# Nanobody substitutions against a Burkholderiales AraC family regulator

Target, an AraC family transcriptional regulator from Burkholderiales: MRRPQQGATMSTTSLPTFLEFEAESLAAGFDEVLERPWAPGTVLDTHRHPFAASALVVQGTMWLRCGDVVRELRPGDRFALAPDEPHDERYGDEGATYWVARKNPR

Starting nanobody, numbered sequentially along the chain: QVQLVESGGGLVQSGDSLRLSCTASGRTFDIVKMGWYRQAPGKRRELVADIINGVLPNYADSVKGRFTISRDNTKDTVYLQMNSLKPEDTAVYYCNALDLITDRDYWGKGTQVTVSS

All structures here were modeled, so every binding effect is a prediction rather than a measurement.

## Round 1: p.Ile52Met/p.Asn58Gly

In the binder's CDR2, Ile52 rested against target Trp38 and Thr42, and Asn58 against target Ala39. Carrying both substitutions, the binder was predicted to bind far worse than the starting design. No reliable pose emerged. Swapping a branched side chain for a flexible one while deleting another may have loosened CDR2's fit.

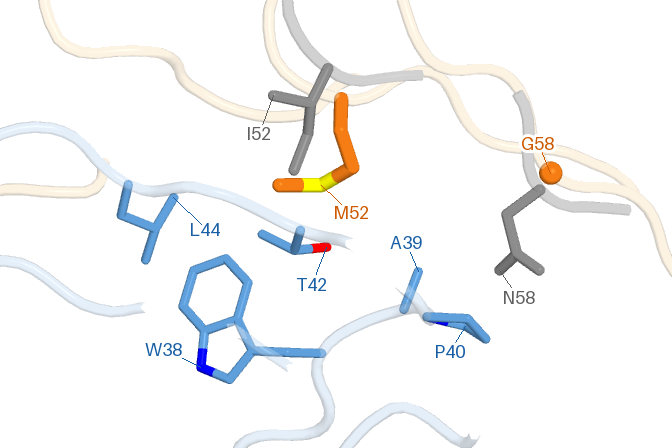
p.Ile52Met/p.Asn58Gly near target Trp38, Ala39 and Thr42, with old side chains gray, new ones orange and target residues blue. Dashes in these pictures mark polar contacts in a single prediction; the discussion ignores those that don't recur across predictions.

## Round 2: p.Asp50Glu/p.Leu100Phe

Binder Asp50 (CDR2) grazed target Ala39, while Leu100 (CDR3) lay against target Leu44 and His47 and made a backbone hydrogen bond to His49. Following these substitutions, predicted binding was much weaker. The binder could not be placed confidently. Both replacements were larger, so crowding was plausible.

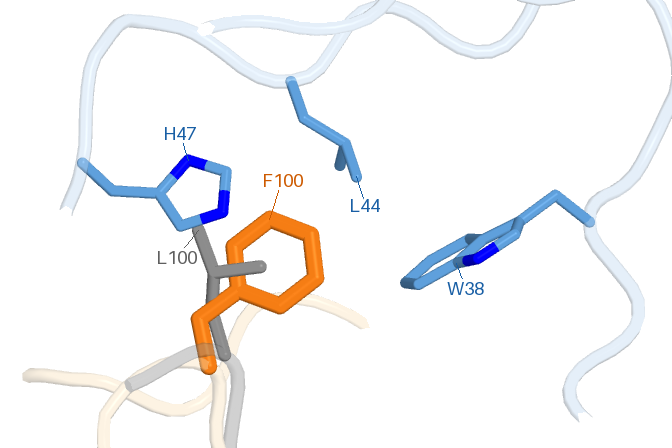
p.Leu100Phe overlaid on the earlier pose, near target Trp38, Leu44 and His47.

## Round 3: p.Val55Asn/p.Thr102Phe

Binder Val55 (CDR2) touched target Thr42, and Thr102 (CDR3) formed a backbone hydrogen bond with target Arg102. As a result of the pair, computed affinity increased, making this the running best.

Phe102 kept that bond and added contact with target Pro50. Asn55 had no consistent partner, but binder Val32 now reached target Trp38. The added nonpolar contact may have helped, though neither substitution was tested alone.

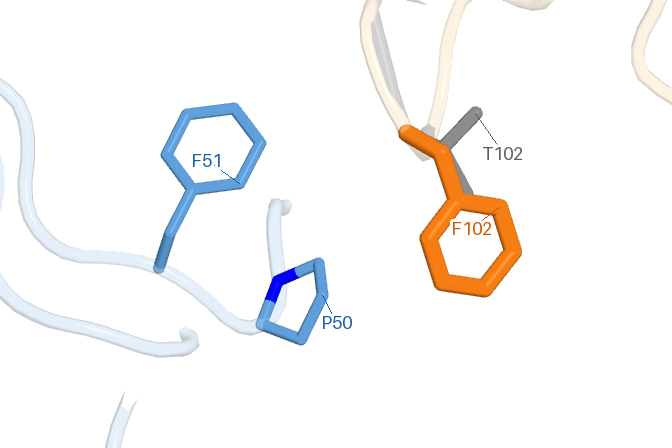
p.Thr102Phe beside target Pro50 and Phe51.

## Round 4: p.Asn53Trp/p.Leu98Met

Binder Asn53 (CDR2) hydrogen-bonded to the backbone of target Val43, and Leu98 (CDR3) sat against target Arg36 and Trp38. With these substitutions, the binder was expected to bind far less tightly.

Met98 retained both neighbors, but Trp53 found no stable contact and binder Val32 left Trp38. Binder Asn55 picked up the Val43 bond and touched target Thr42, which apparently did not compensate.

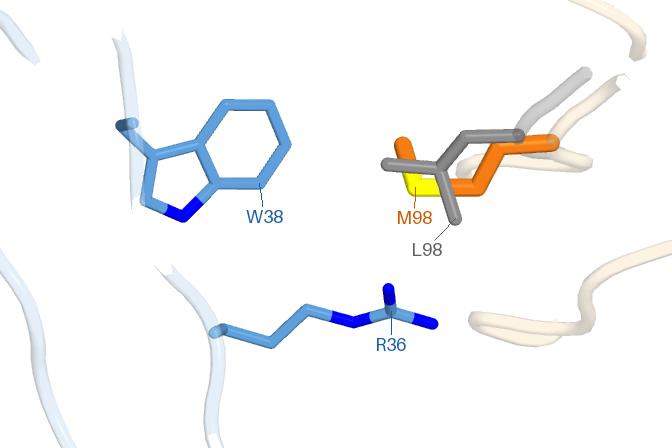
p.Leu98Met beside target Arg36 and Trp38.

## Round 5: p.Ile101Met/p.Phe102Ile

Binder Ile101 made a backbone hydrogen bond to target His49, while Phe102 contacted target Pro50 and bonded to target Arg102. Carrying the substitutions, the modeled complex appeared far less stable than the running best. It had no dependable pose. Both replacements could in principle make the same backbone bonds, so the cause remained unclear.

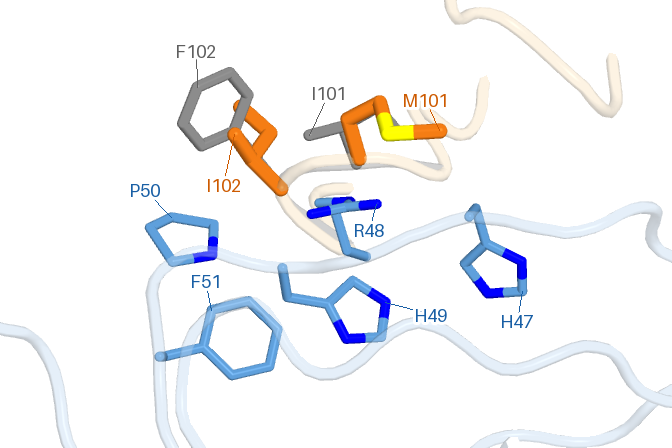
p.Ile101Met/p.Phe102Ile along target His47 through Phe51.

## Round 6: p.Val32Tyr/p.Asp50Trp

Binder Val32 (CDR1) leaned on target Trp38, and Asp50 only brushed target Ala39. Computationally, the variant bound very unfavorably compared with the running best. Its placement was uncertain, perhaps because aromatic rings did not fit where small side chains had been.

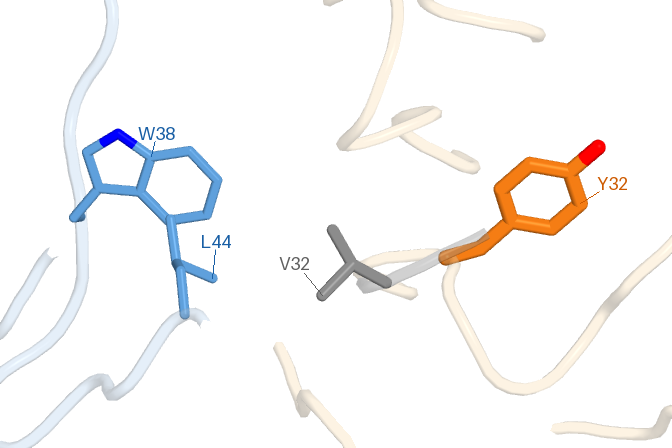
p.Val32Tyr overlaid on the earlier pose, near target Trp38 and Leu44.

## Round 7: p.Lys33Arg/p.Pro57Thr

Binder Lys33 (CDR1) scarcely reached target Pro37, and Pro57 (CDR2) had no lasting target contact. Carrying this pair, the binder was predicted to bind better and became the running best.

Arg33 hydrogen-bonded to the Pro37 backbone, as arginine's long reach and multiple donors allow. That may have outweighed the nearby positive charge of target Arg36 and binder Ile52's lost contact with Trp38. Thr57 stayed off the target but could have contributed indirectly.

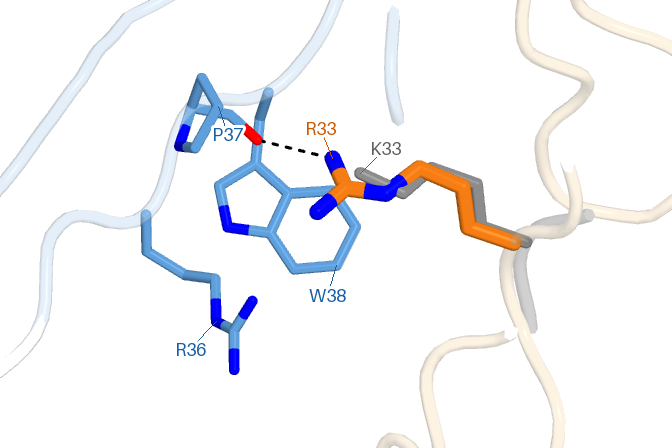
p.Lys33Arg beside target Arg36, Pro37 and Trp38.

## Round 8: p.Ile52Gln/p.Leu56Phe

Binder Ile52 touched target Thr42, and Leu56 (CDR2) covered target Gly41 and Thr42. Following the substitutions, modeled binding was much weaker.

Gln52 gained a hydrogen bond to Thr42, but Phe56 made no steady contact. Binder Asn53 also lost target Val43, and Asn58 lost target Ala39. The new bond was probably a poor trade for CDR2's overall fit.

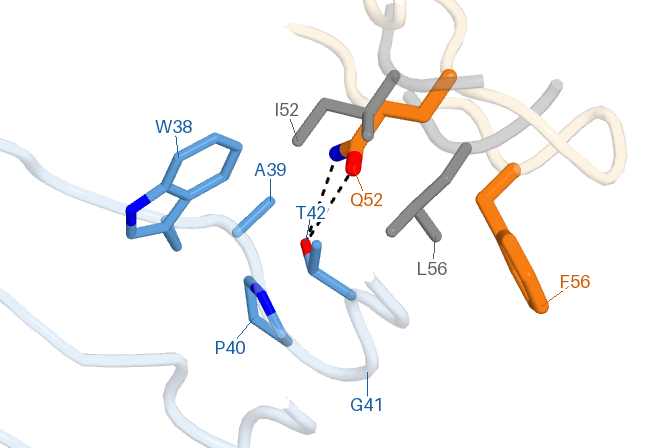
p.Ile52Gln/p.Leu56Phe along target Trp38 through Thr42.

## Round 9: p.Asn53Tyr/p.Asp103Tyr

Binder Asn53 held the target's Val43 backbone. Asp103 (CDR3) made salt bridges and backbone hydrogen bonds with target Arg36 and Arg102, and touched Phe51. As a result of these substitutions, predicted affinity fell sharply. No convincing pose remained. Tyrosine offered the two arginines no negative charge, a likely contributor.

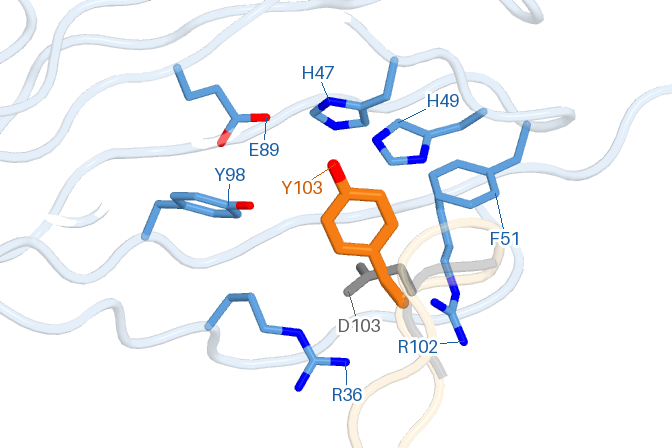
p.Asp103Tyr overlaid on the earlier pose, near target Arg36, Phe51 and Arg102.

## Round 10: p.Leu56Val/p.Phe102Pro

Binder Leu56 lay over target Gly41 and Thr42, while Phe102 met target Pro50 and Arg102. With this pair, the binder was expected to bind much less tightly.

The pose shifted. Val56 only skimmed target Pro40 and Gly41, and Pro102 only skimmed target Phe51 and Arg102. Binder Asn58 lost Ala39, and Leu98 lost Arg36. Valine may have been too short, or proline too restrictive for CDR3.

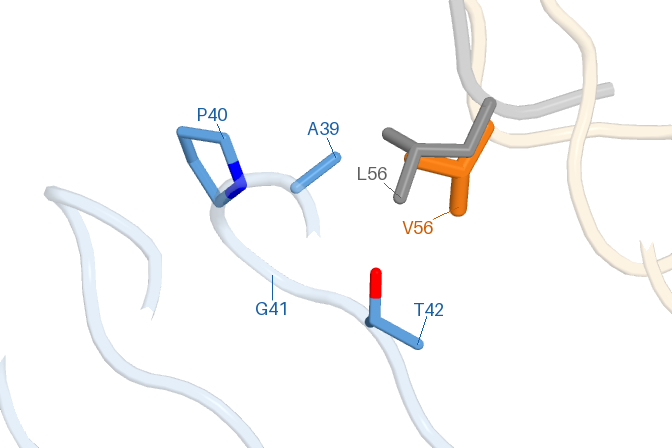
p.Leu56Val near target Pro40, Gly41 and Thr42.

## Round 11: p.Leu100Gln/p.Phe102Thr

Binder Leu100 touched target His47 and bonded to His49, and Phe102 rested on target Pro50. Carrying these substitutions, the predicted complex appeared far less stable.

Gln100 kept both interactions, while Thr102 kept the backbone bond to target Arg102 but lost Pro50. Binder Ile52 regained Trp38, and Leu56 lost Gly41. Since threonine had served at 102 originally, polar glutamine replacing leucine seemed the likelier problem.

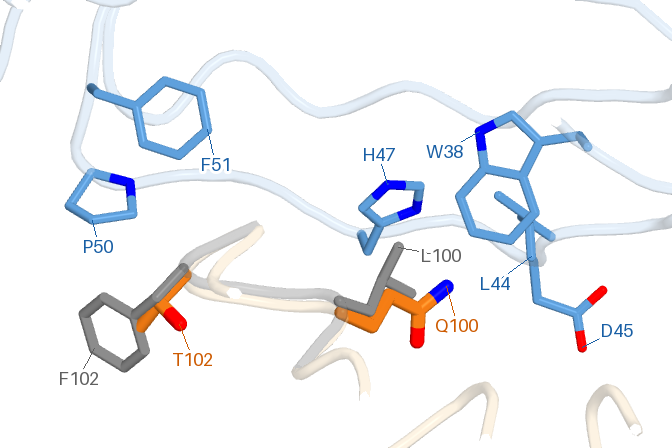
p.Leu100Gln/p.Phe102Thr near target Leu44, His47, Pro50 and Phe51.

## Round 12: p.Leu98Trp/p.Asp103Leu

Binder Leu98 contacted target Arg36 and Trp38, and Asp103 bridged target Arg36 and Arg102. Computationally, this variant compared very unfavorably with the running best. It yielded no trustworthy pose. Added bulk and lost charge, both beside Arg36, could each have been responsible.

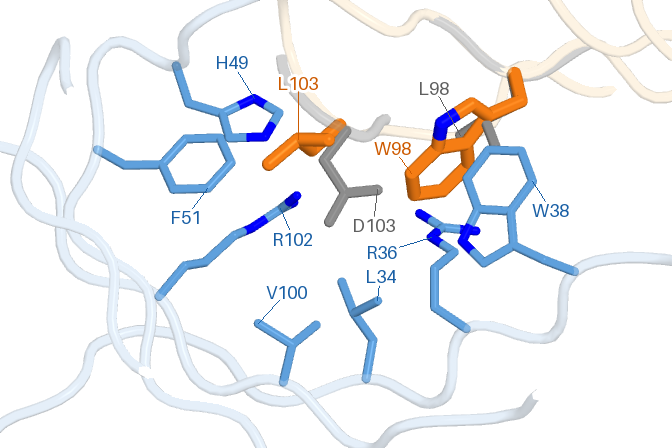
p.Leu98Trp/p.Asp103Leu overlaid on the earlier pose, near target Arg36, Trp38 and Arg102.

## Round 13: p.Leu98Tyr/p.Asp105Gly

Binder Leu98 sat against target Arg36 and Trp38, and Asp105 (CDR3) formed another salt bridge to Arg36. Carrying the pair, the binder was predicted to bind far worse. Its position was unresolved. As in round 12, a ring at 98 came with the loss of an acid, so their effects could not be separated.

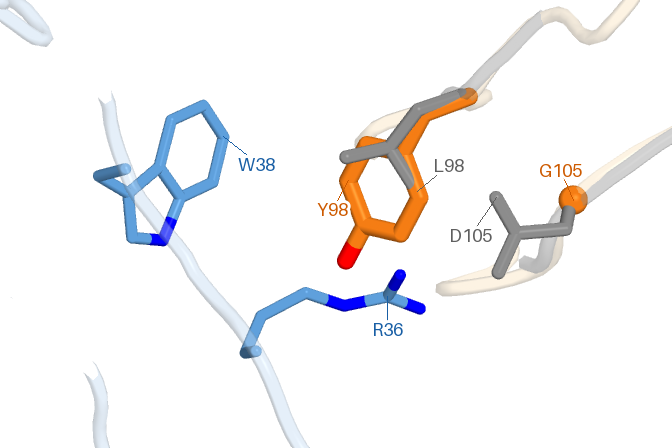
p.Leu98Tyr/p.Asp105Gly overlaid on the earlier pose, near target Arg36 and Trp38.

## Round 14: p.Asn53Gly/p.Leu100Arg

Binder Asn53 bonded to target Val43, and Leu100 to target His49 while touching His47. Following these substitutions, computed binding was much weaker.

Arg100 kept leucine's contacts and added a salt bridge to target Asp45, but Gly53 lost the Val43 bond. Binder Ile52 regained Trp38, while Val32 left it and Leu56 left Gly41. The new charge pair apparently could not offset the losses.

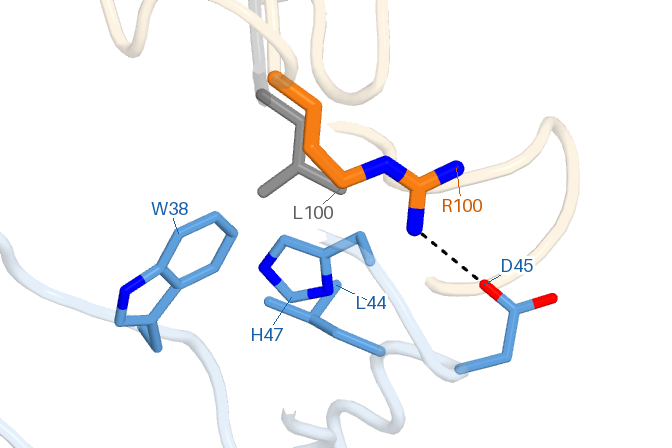
p.Leu100Arg near target Leu44, Asp45 and His47.

## Round 15: p.Asn53Ala/p.Asp103Pro

Binder Asn53 engaged target Val43, and Asp103 engaged target Arg36, Phe51 and Arg102. As a result of the pair, modeled affinity dropped steeply. No credible pose was found. Alanine has no side-chain amide, and proline lacks both charge and a backbone NH, so both attachment points probably suffered.

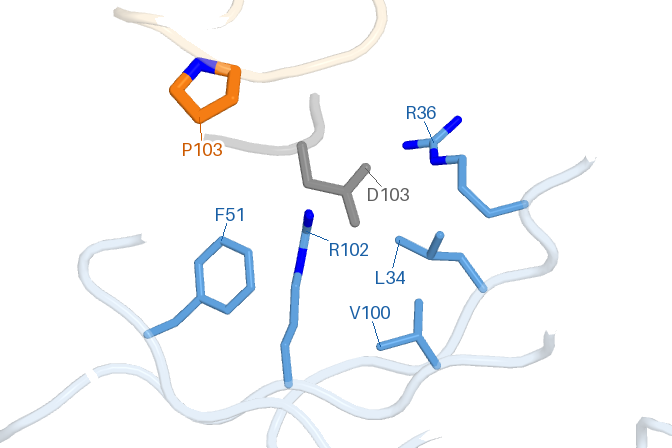
p.Asp103Pro overlaid on the earlier pose, near target Arg36, Phe51 and Arg102.

## Round 16: p.Val32Leu/p.Leu100Gln

Binder Val32 touched target Trp38, and Leu100 contacted target His47 and His49. With these substitutions, the binder was expected to bind far less tightly. It lacked a clear pose. Gln100 had still allowed one in round 11, hinting that even modest growth at 32 fit poorly.

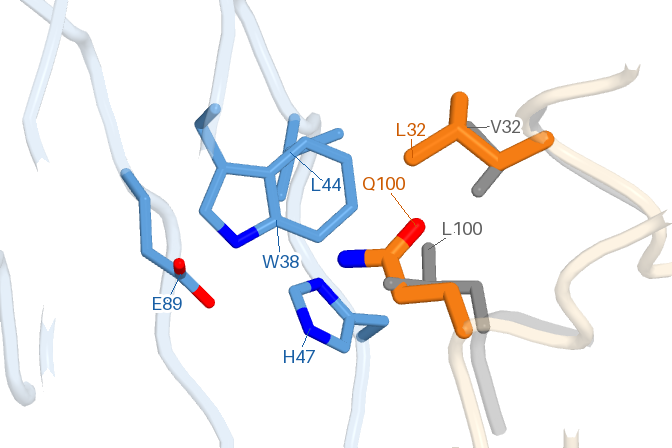
p.Val32Leu/p.Leu100Gln overlaid on the earlier pose, near target Trp38, Leu44 and His47.

## Round 17: p.Phe29Ser/p.Phe102Thr

Binder Phe29 (CDR1) had no consistent target contact, while Phe102 touched target Pro50 and bonded to target Arg102. Carrying this pair, the modeled complex appeared more stable, and the variant became the running best.

Ser29 also stayed off the target, and Thr102 only grazed target Phe51 and Arg102, so the contacts did not explain the gain. The result did suggest that Phe102 was dispensable, strengthening the suspicion of Gln100 in round 11.

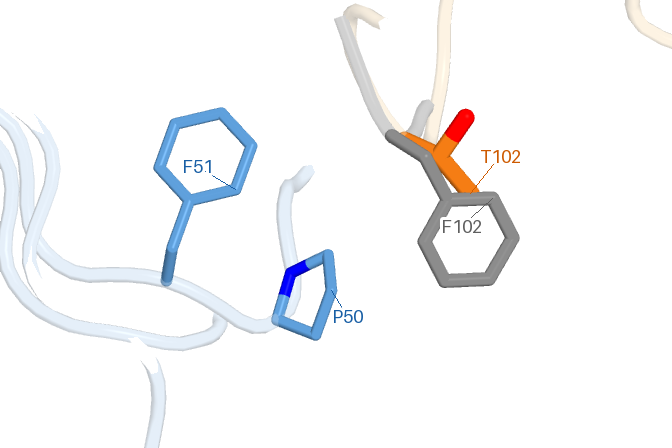
p.Phe102Thr beside target Pro50 and Phe51.

## Round 18: p.Asp50Thr/p.Asp105Asn

Binder Asp50 lightly touched target Ala39, and Asp105 paired with target Arg36. Computationally, the variant bound far less favorably than the running best. Its pose could not be established. Asparagine preserved aspartate's size but not its charge, pointing to the salt bridge, although every change at 50 had also accompanied a large predicted loss.

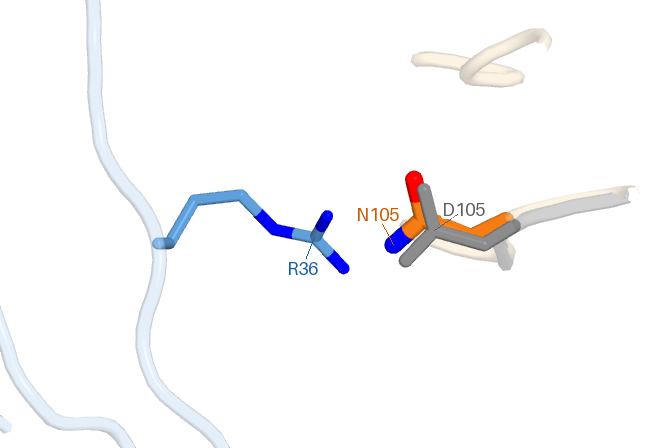
p.Asp105Asn overlaid on the earlier pose, beside target Arg36.

## What the predictions favor

The best design came from round 17 and carried p.Phe29Ser/p.Lys33Arg/p.Val55Asn/p.Pro57Thr, with position 102 back to threonine. It had a confidently modeled interface and was predicted to bind far better than the start.

Final sequence: QVQLVESGGGLVQSGDSLRLSCTASGRTSDIVRMGWYRQAPGKRRELVADIINGNLTNYADSVKGRFTISRDNTKDTVYLQMNSLKPEDTAVYYCNALDLITDRDYWGKGTQVTVSS

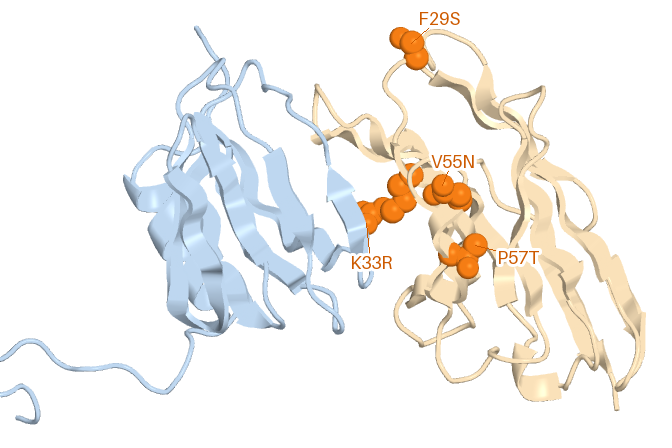
The final complex, with the target pale blue, the binder pale orange and side chains that differ from the start shown as orange spheres.

Substitutions always came in pairs, so preferences at single positions are inferences. In CDR3, the predictions favor aspartates at 103 and 105 facing target Arg36, with Asp103 also engaging target Arg102. They favor Leu98 against target Arg36 and Trp38, and Leu100 against Leu44 and His47, with the backbone of binder Leu100 and Ile101 bonding to His49. Binder position 102 accommodated threonine or phenylalanine.

In CDR1 and CDR2, they favor aliphatic side chains: a small Val32 on target Trp38, Ile52 on Trp38 and Thr42, and Leu56 on Gly41 and Thr42. Binder Arg33 and Asn53 supply hydrogen bonds to the target backbone at Pro37 and Val43, while Asn58 rests on Ala39. Asp50 is best retained despite its slight contact.

The predictions argue against neutralizing the CDR3 aspartates, putting proline at binder 102 or 103, placing aromatic rings at 32, 53, 56, 98 or 100, and trading a fitted aliphatic side chain for one new polar interaction.